Researcher: The target is the bacterial RNA polymerase subunit sigma-24.

Target sequence: MDELKIIESCLLGNTEVFSRLIDSYKNMVYNLAYRMSNNPQEAEDISQEAFLRAFQSLVRFNSSYKFSTWLYQITLNIIRDRFKKKELNCVSLDTPLEKDDSEFYPQPADLTHNPEQIIAQQENTQTIEQAILSLPLKYREVIVLRHLQDLSYVEISNILKIPAGTIKIRLYRAREQLKKILADSV

Starting binder: MKLTKKQLKQKIRSAIRQMAREVHNGPAAPEFQQTKNKFPDGLMTGTLPDAVEFDKKMKKLEENQ

Predicted complex (target, then binder):
Amino acid sequence: MDELKIIESCLLGNTEVFSRLIDSYKNMVYNLAYRMSNNPQEAEDISQEAFLRAFQSLVRFNSSYKFSTWLYQITLNIIRDRFKKKELNCVSLDTPLEKDDSEFYPQPADLTHNPEQIIAQQENTQTIEQAILSLPLKYREVIVLRHLQDLSYVEISNILKIPAGTIKIRLYRAREQLKKILADSV
Amino acid sequence: MKLTKKQLKQKIRSAIRQMAREVHNGPAAPEFQQTKNKFPDGLMTGTLPDAVEFDKKMKKLEENQ
């Protein structure tokens, strides 16, 4: 069945057929969420929210671009919002920083980056996954989209709404930071 | 046929939980867990020239397609 016809049928009230879109894209969405968070429960939560938002916003889908592109955008927005919330919880929201005082309130901080496990060389995949998690979110996105989701520069450009030349530069910087993290971890 | 909003949420949850089990414990689990195979040799341990060389190789592969 044509994907556009499925979407049109959902918009006309036949919401049962939305499960076909779920089945077509659940792998893509879950893999993205897991590769960005390295946490199965977080990946499930992000994926469920992504499909719910896609359903609720289906009337806003613009058929001039791919449904997969739009679904990527929704999923990444959820991921960004959740990571932004985590950053705010690490910093007191009641602390004004406009006054140039250099004194920090103690944070609960602590979050050492979980200490890199002592490398058992048989588990290089865990080291790479931890290094990816250490990247700033904008670098992590391009690494995951390009190298783990196997998207082309043009596809990534459409998803992130950034020119392909900027994607190349961001990937270069993301790879350099990833190499530095892996060289420093023991 | 129409689904209620609650029925749709349940279908989403069920499909995602099944996908999670398949990703981590199913036949595709080894392929999914091979993260390092998604990166070329040298990217993970190399220097700046290795990253530039990787980009040249990817560009050539894209031109051949």

Modeller: All structures and binding effects here are computed predictions, not measurements.

Researcher: The first design changes the binder from L to V at position 48, a loop residue with no steady target contact. What happens?

Modeller: It ranks about the same, so the starting binder remains the parent, the design on which mutations are made. Valine only grazes target K179, probably too lightly to matter.

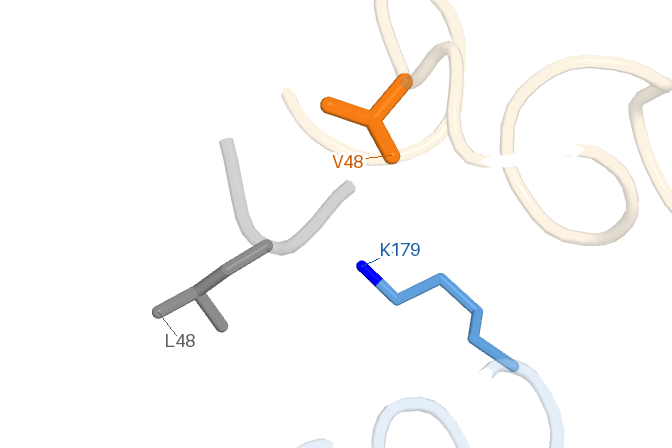
L to V at position 48 near target K179, with the old binder overlaid on the new pose (old side chain gray, new orange, target residues blue). Throughout, dashed lines are the polar contacts of just the one model drawn; the text goes by what most predictions agree on, which may be fewer bonds.

Researcher: What about I to T at position 12 with T to D at position 47? Binder I12, in helix 1, rests against target I22, Q48, F51 and L52. Binder T47, in a loop, has no lasting contact.

Modeller: This ranks worse and is dropped. No reliable pose emerges, so the new contacts are unknown. A polar threonine may suit that largely hydrophobic patch poorly, though the aspartate could contribute.

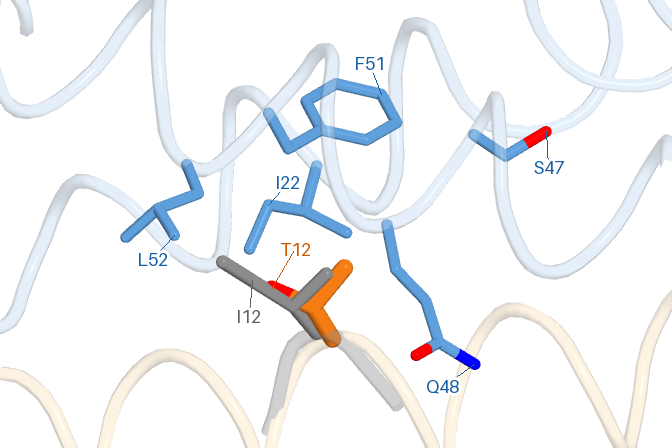
I to T at position 12, among target I22, Q48, F51 and L52.

Researcher: And I to V at position 12 with D to Y at position 55? Binder D55, in helix 3, forms a salt bridge with target R175.

Modeller: A large predicted loss, again without a dependable pose, so the parent stays. Valine may underfill the patch, and tyrosine cannot form the salt bridge, but their effects cannot be separated.

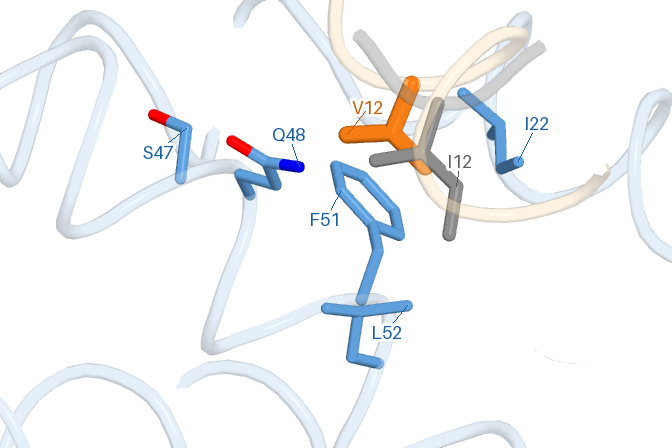
I to V at position 12, with target I22, Q48, F51 and L52.

Researcher: Next come M to Y at position 1 and L to V at position 8. The binder's terminal M1 touches target N14 and E16, while its L8, in helix 1, meets target F18 and F55.

Modeller: The pair is predicted to be tolerated, without a gain, and is not kept. Tyrosine makes backbone hydrogen bonds to target T15 and E16, which need no particular side chain. The shorter valine loses target F18 but still reaches F55.

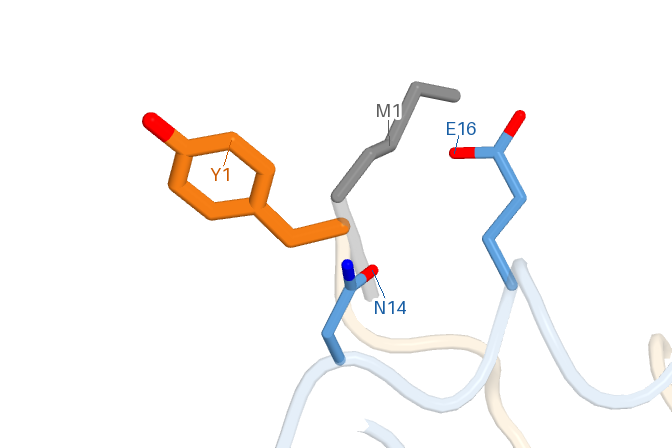
M to Y at position 1, beside target N14 and E16.

Researcher: What does M to E at position 19 do? This helix 1 methionine lies against target K26, N27 and Y30.

Modeller: The modelled interface improves, and this becomes the parent. Glutamate keeps contact with target K26 and N27 and adds a hydrogen bond to N27. It leaves target Y30, and binder H24 loses target P40. A hydrogen-bond acceptor with a negative charge probably suits these asparagine and lysine neighbours better than methionine does.

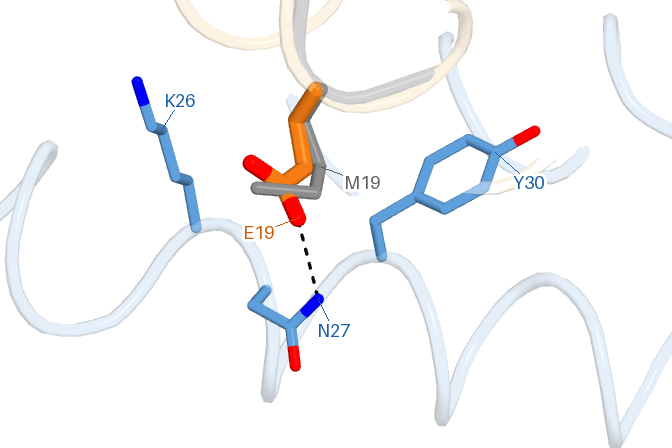
M to E at position 19, with target K26, N27 and Y30.

Researcher: How about K to L at both positions 11 and 36? Binder K11, in helix 1, has no steady partner, and its K36, in helix 2, just brushes target I128.

Modeller: That design is a far poorer predicted binder and is discarded. It cannot be placed on the target with confidence, so contacts offer no explanation.

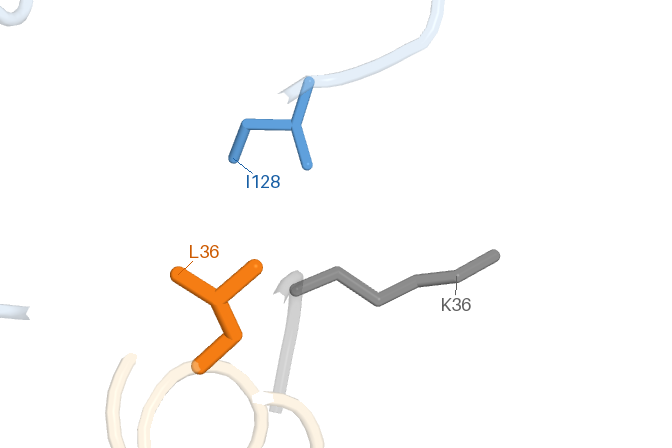
K to L at position 36 near target I128, with the variant overlaid on the parent's pose.

Researcher: And V to Q at position 23, where helix 1 leans on target Y30?

Modeller: The modelled interface deteriorates, so valine stays. Glutamine still touches target Y30, as binder E19 now does, while binder M44 loses target L182. A compact hydrophobic group may suit the aromatic ring better, but the contacts do not settle it.

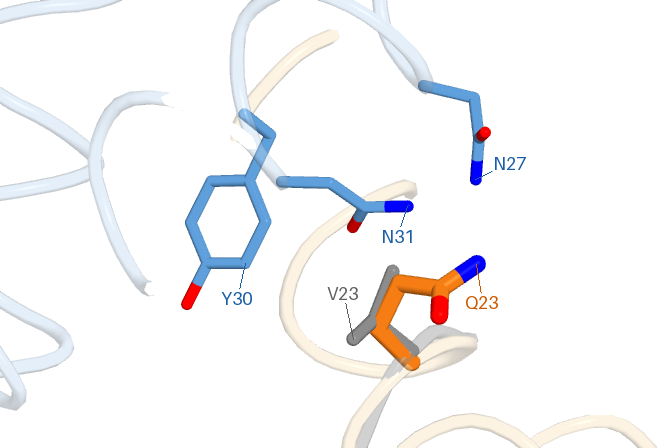
V to Q at position 23, near target N27, Y30 and N31.

Researcher: Take A to E at position 15 with E to L at position 19. In helix 1, binder A15 skims target I22, D23 and K26, and binder E19 has its hydrogen bond to target N27.

Modeller: A predicted loss, and neither is kept. The new glutamate touches target I22 and forms a salt bridge with K26, but sits near the target's negatively charged D23. Leucine contacts target K26, N27 and Y30 without the hydrogen bond. Charge repulsion, the missing bond or both could be responsible.

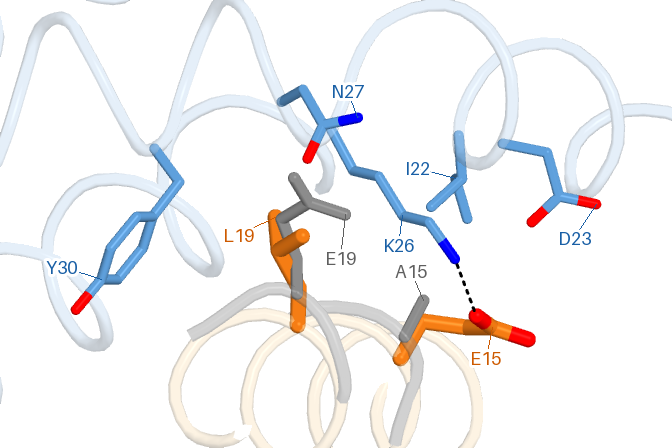
E to L at position 19 and A to E at position 15, with target I22, D23, K26, N27 and Y30.

Researcher: What of V to T at position 52, a helix 3 residue without a steady target contact?

Modeller: The ranking hardly moves, and the parent stands. The similarly sized threonine also finds no lasting partner, which probably explains it.

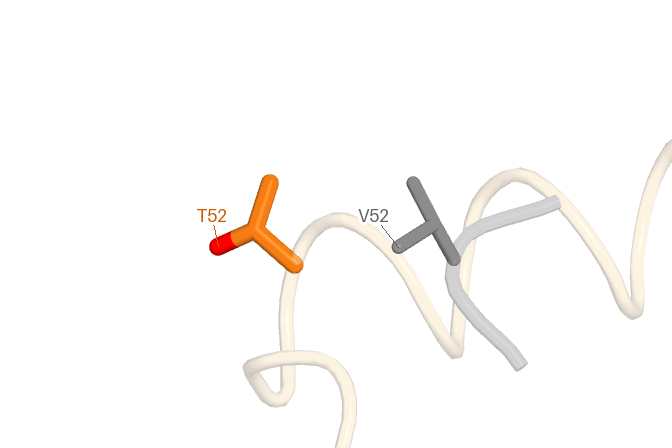
V to T at position 52, with the old binder overlaid on the new pose and no target residue close enough to show.

Researcher: And E to Q at position 22, in helix 1, also without a regular contact?

Modeller: It is predicted to be neutral and is not adopted. Glutamine does not engage the target either, so this charge seems dispensable.

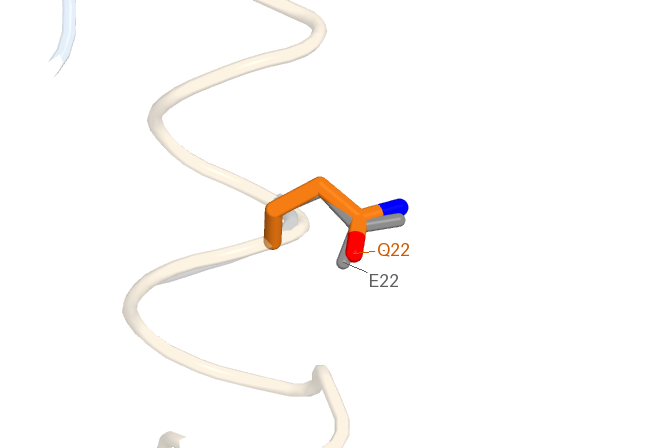
E to Q at position 22, with no target residue near enough to draw.

Researcher: What about K to L at position 11 alone, replacing that unengaged lysine?

Modeller: It ranks about level with the parent, which is retained. Leucine reaches target S19 and I22 with no evident benefit. This suggests the earlier double mutant suffered from its leucine at position 36, or from the combination.

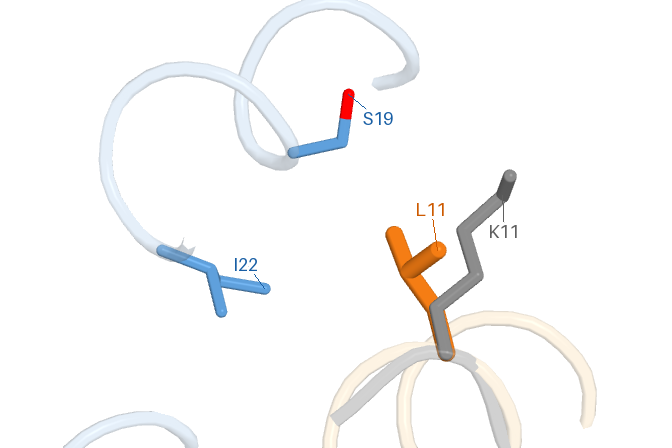
K to L at position 11, beside target S19 and I22.

Researcher: Next is V to L at position 23 with K to G at position 38. Binder V23 touches target Y30, and binder K38, in helix 2, touches target L148.

Modeller: Together they are predicted to be severely damaging and are dropped. There is no trustworthy pose. Glycine removes a side chain and may loosen the helix, while leucine may fit poorly against target Y30; either could matter.

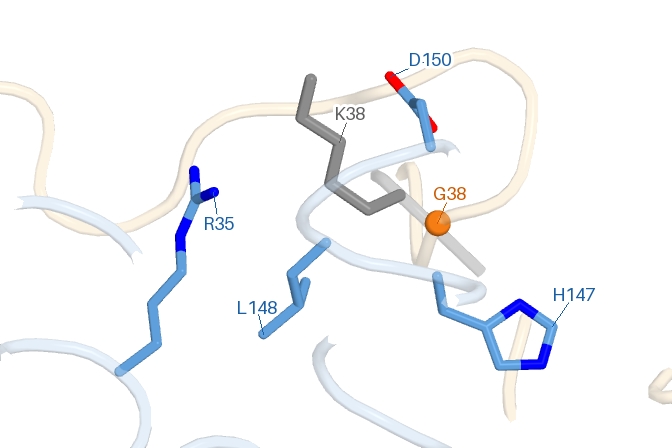
K to G at position 38, near target R35, H147, L148 and D150.

Researcher: How do F to Y at position 32 and D to I at position 55 fare? Binder F32, in helix 2, contacts target N31, Y34 and R35. In this parent, binder D55 lies against target Y172.

Modeller: The design ranks far worse, leaving the parent in place. The pose shifts: tyrosine has no steady contact, isoleucine meets target L182, and binder T35 loses its hydrogen bond to target E129. The added hydroxyl or the lost charge may upset the fit, and new contacts elsewhere apparently do not compensate.

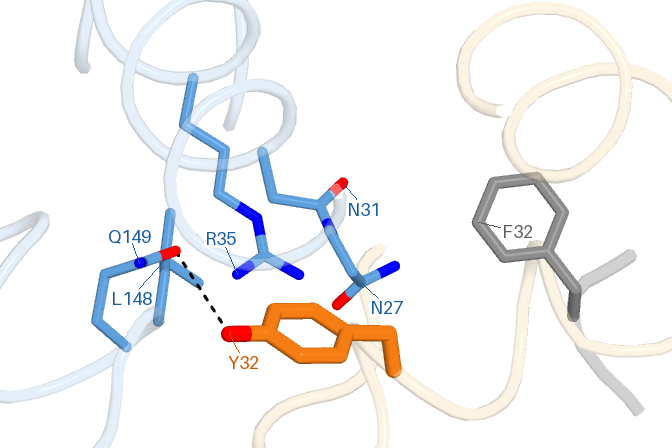
F to Y at position 32 near target N27, N31, R35, L148 and Q149, with the old binder overlaid on the new pose.

Researcher: And K to L at position 36 with P to V at position 40? Both sit in helix 2, where the lysine grazes target I128 and the proline grazes target H147.

Modeller: A large predicted gain, making this the parent. Leucine nestles against target I128, E129 and L148, and valine against target I128 and L182. Binder L43 and M44 gain target L178 and K179 respectively, and binder D50 forms a salt bridge with target R146, although binder T35 loses target I128 and E129.

Replacing proline may let the helix settle against this largely hydrophobic surface. That could explain why the same leucine appeared in a far poorer design while the proline remained, but neither mutation is seen alone.

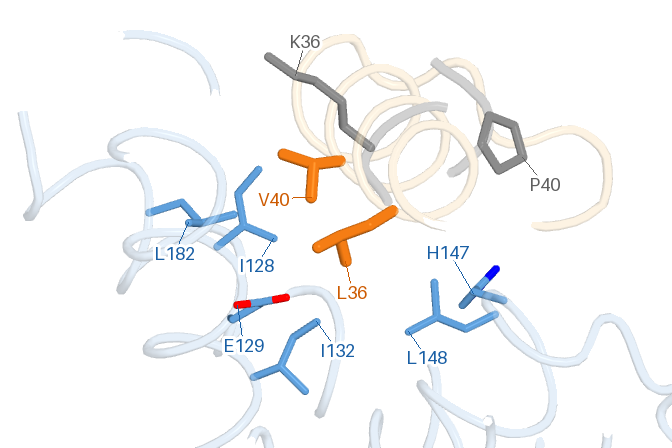
K to L at position 36 and P to V at position 40, with target I128, E129, H147, L148 and L182.

Researcher: What about V to Y at position 40, where the valine now touches target I128 and L182?

Modeller: The ranking is essentially unchanged, so valine stays. Tyrosine touches the same two residues, while binder E19 gains target Y30 and binder F39 gains target I128. The site seems to accept extra bulk without rewarding it.

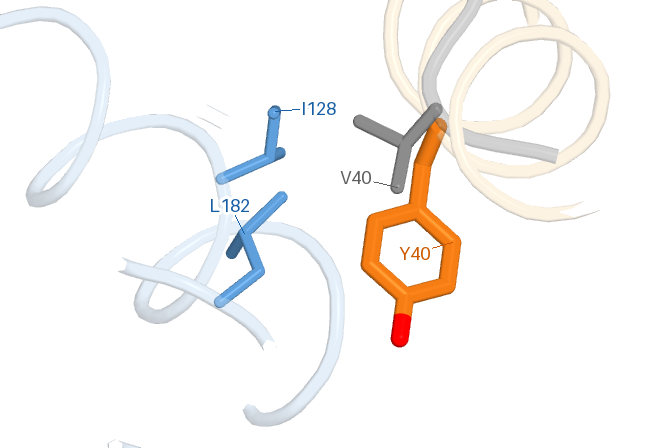
V to Y at position 40, beside target I128 and L182.

Researcher: Which design is best overall?

Modeller: The one combining M to E at position 19, K to L at position 36 and P to V at position 40. It is a far better predicted binder than the start, with a confidently modelled interface.

Final sequence: MKLTKKQLKQKIRSAIRQEAREVHNGPAAPEFQQTLNKFVDGLMTGTLPDAVEFDKKMKKLEENQ

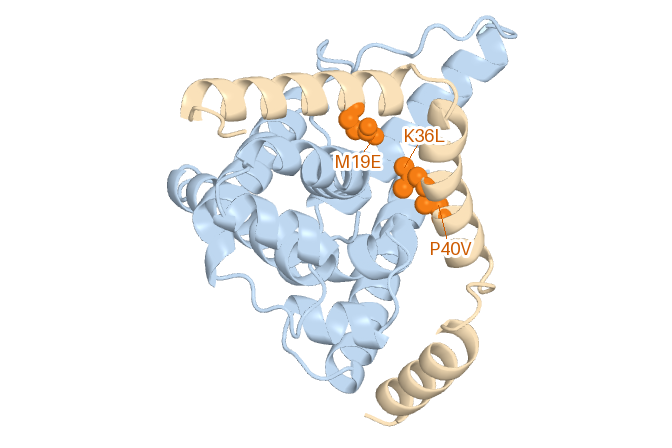
The final complex, with the target pale blue, the binder pale orange and side chains that differ from the start as orange spheres.

Researcher: What does this target want from a binder?

Modeller: In helix 1, the predictions favor isoleucine at position 12 against target F51 and L52, a hydrogen-bonding glutamate at 19 beside target N27, and a compact valine at 23 on target Y30. In helix 2, they favor leucine at 36 together with valine or tyrosine at 40, covering target I128, L148 and L182. The best model also retains binder F32 against target Y34 and R35, and binder D55 paired with target R175. Binder I16, F39 and F54 make broad contacts too, but are never varied.

The predictions argue against glutamine at 23. Less certainly, since these come from paired mutations, they disfavor smaller residues at 12, an acid at 15 near target D23, leucine at 19 or 23, tyrosine at 32, glycine at 38, losing the acid at 55, and leucine at 36 while proline remains at 40.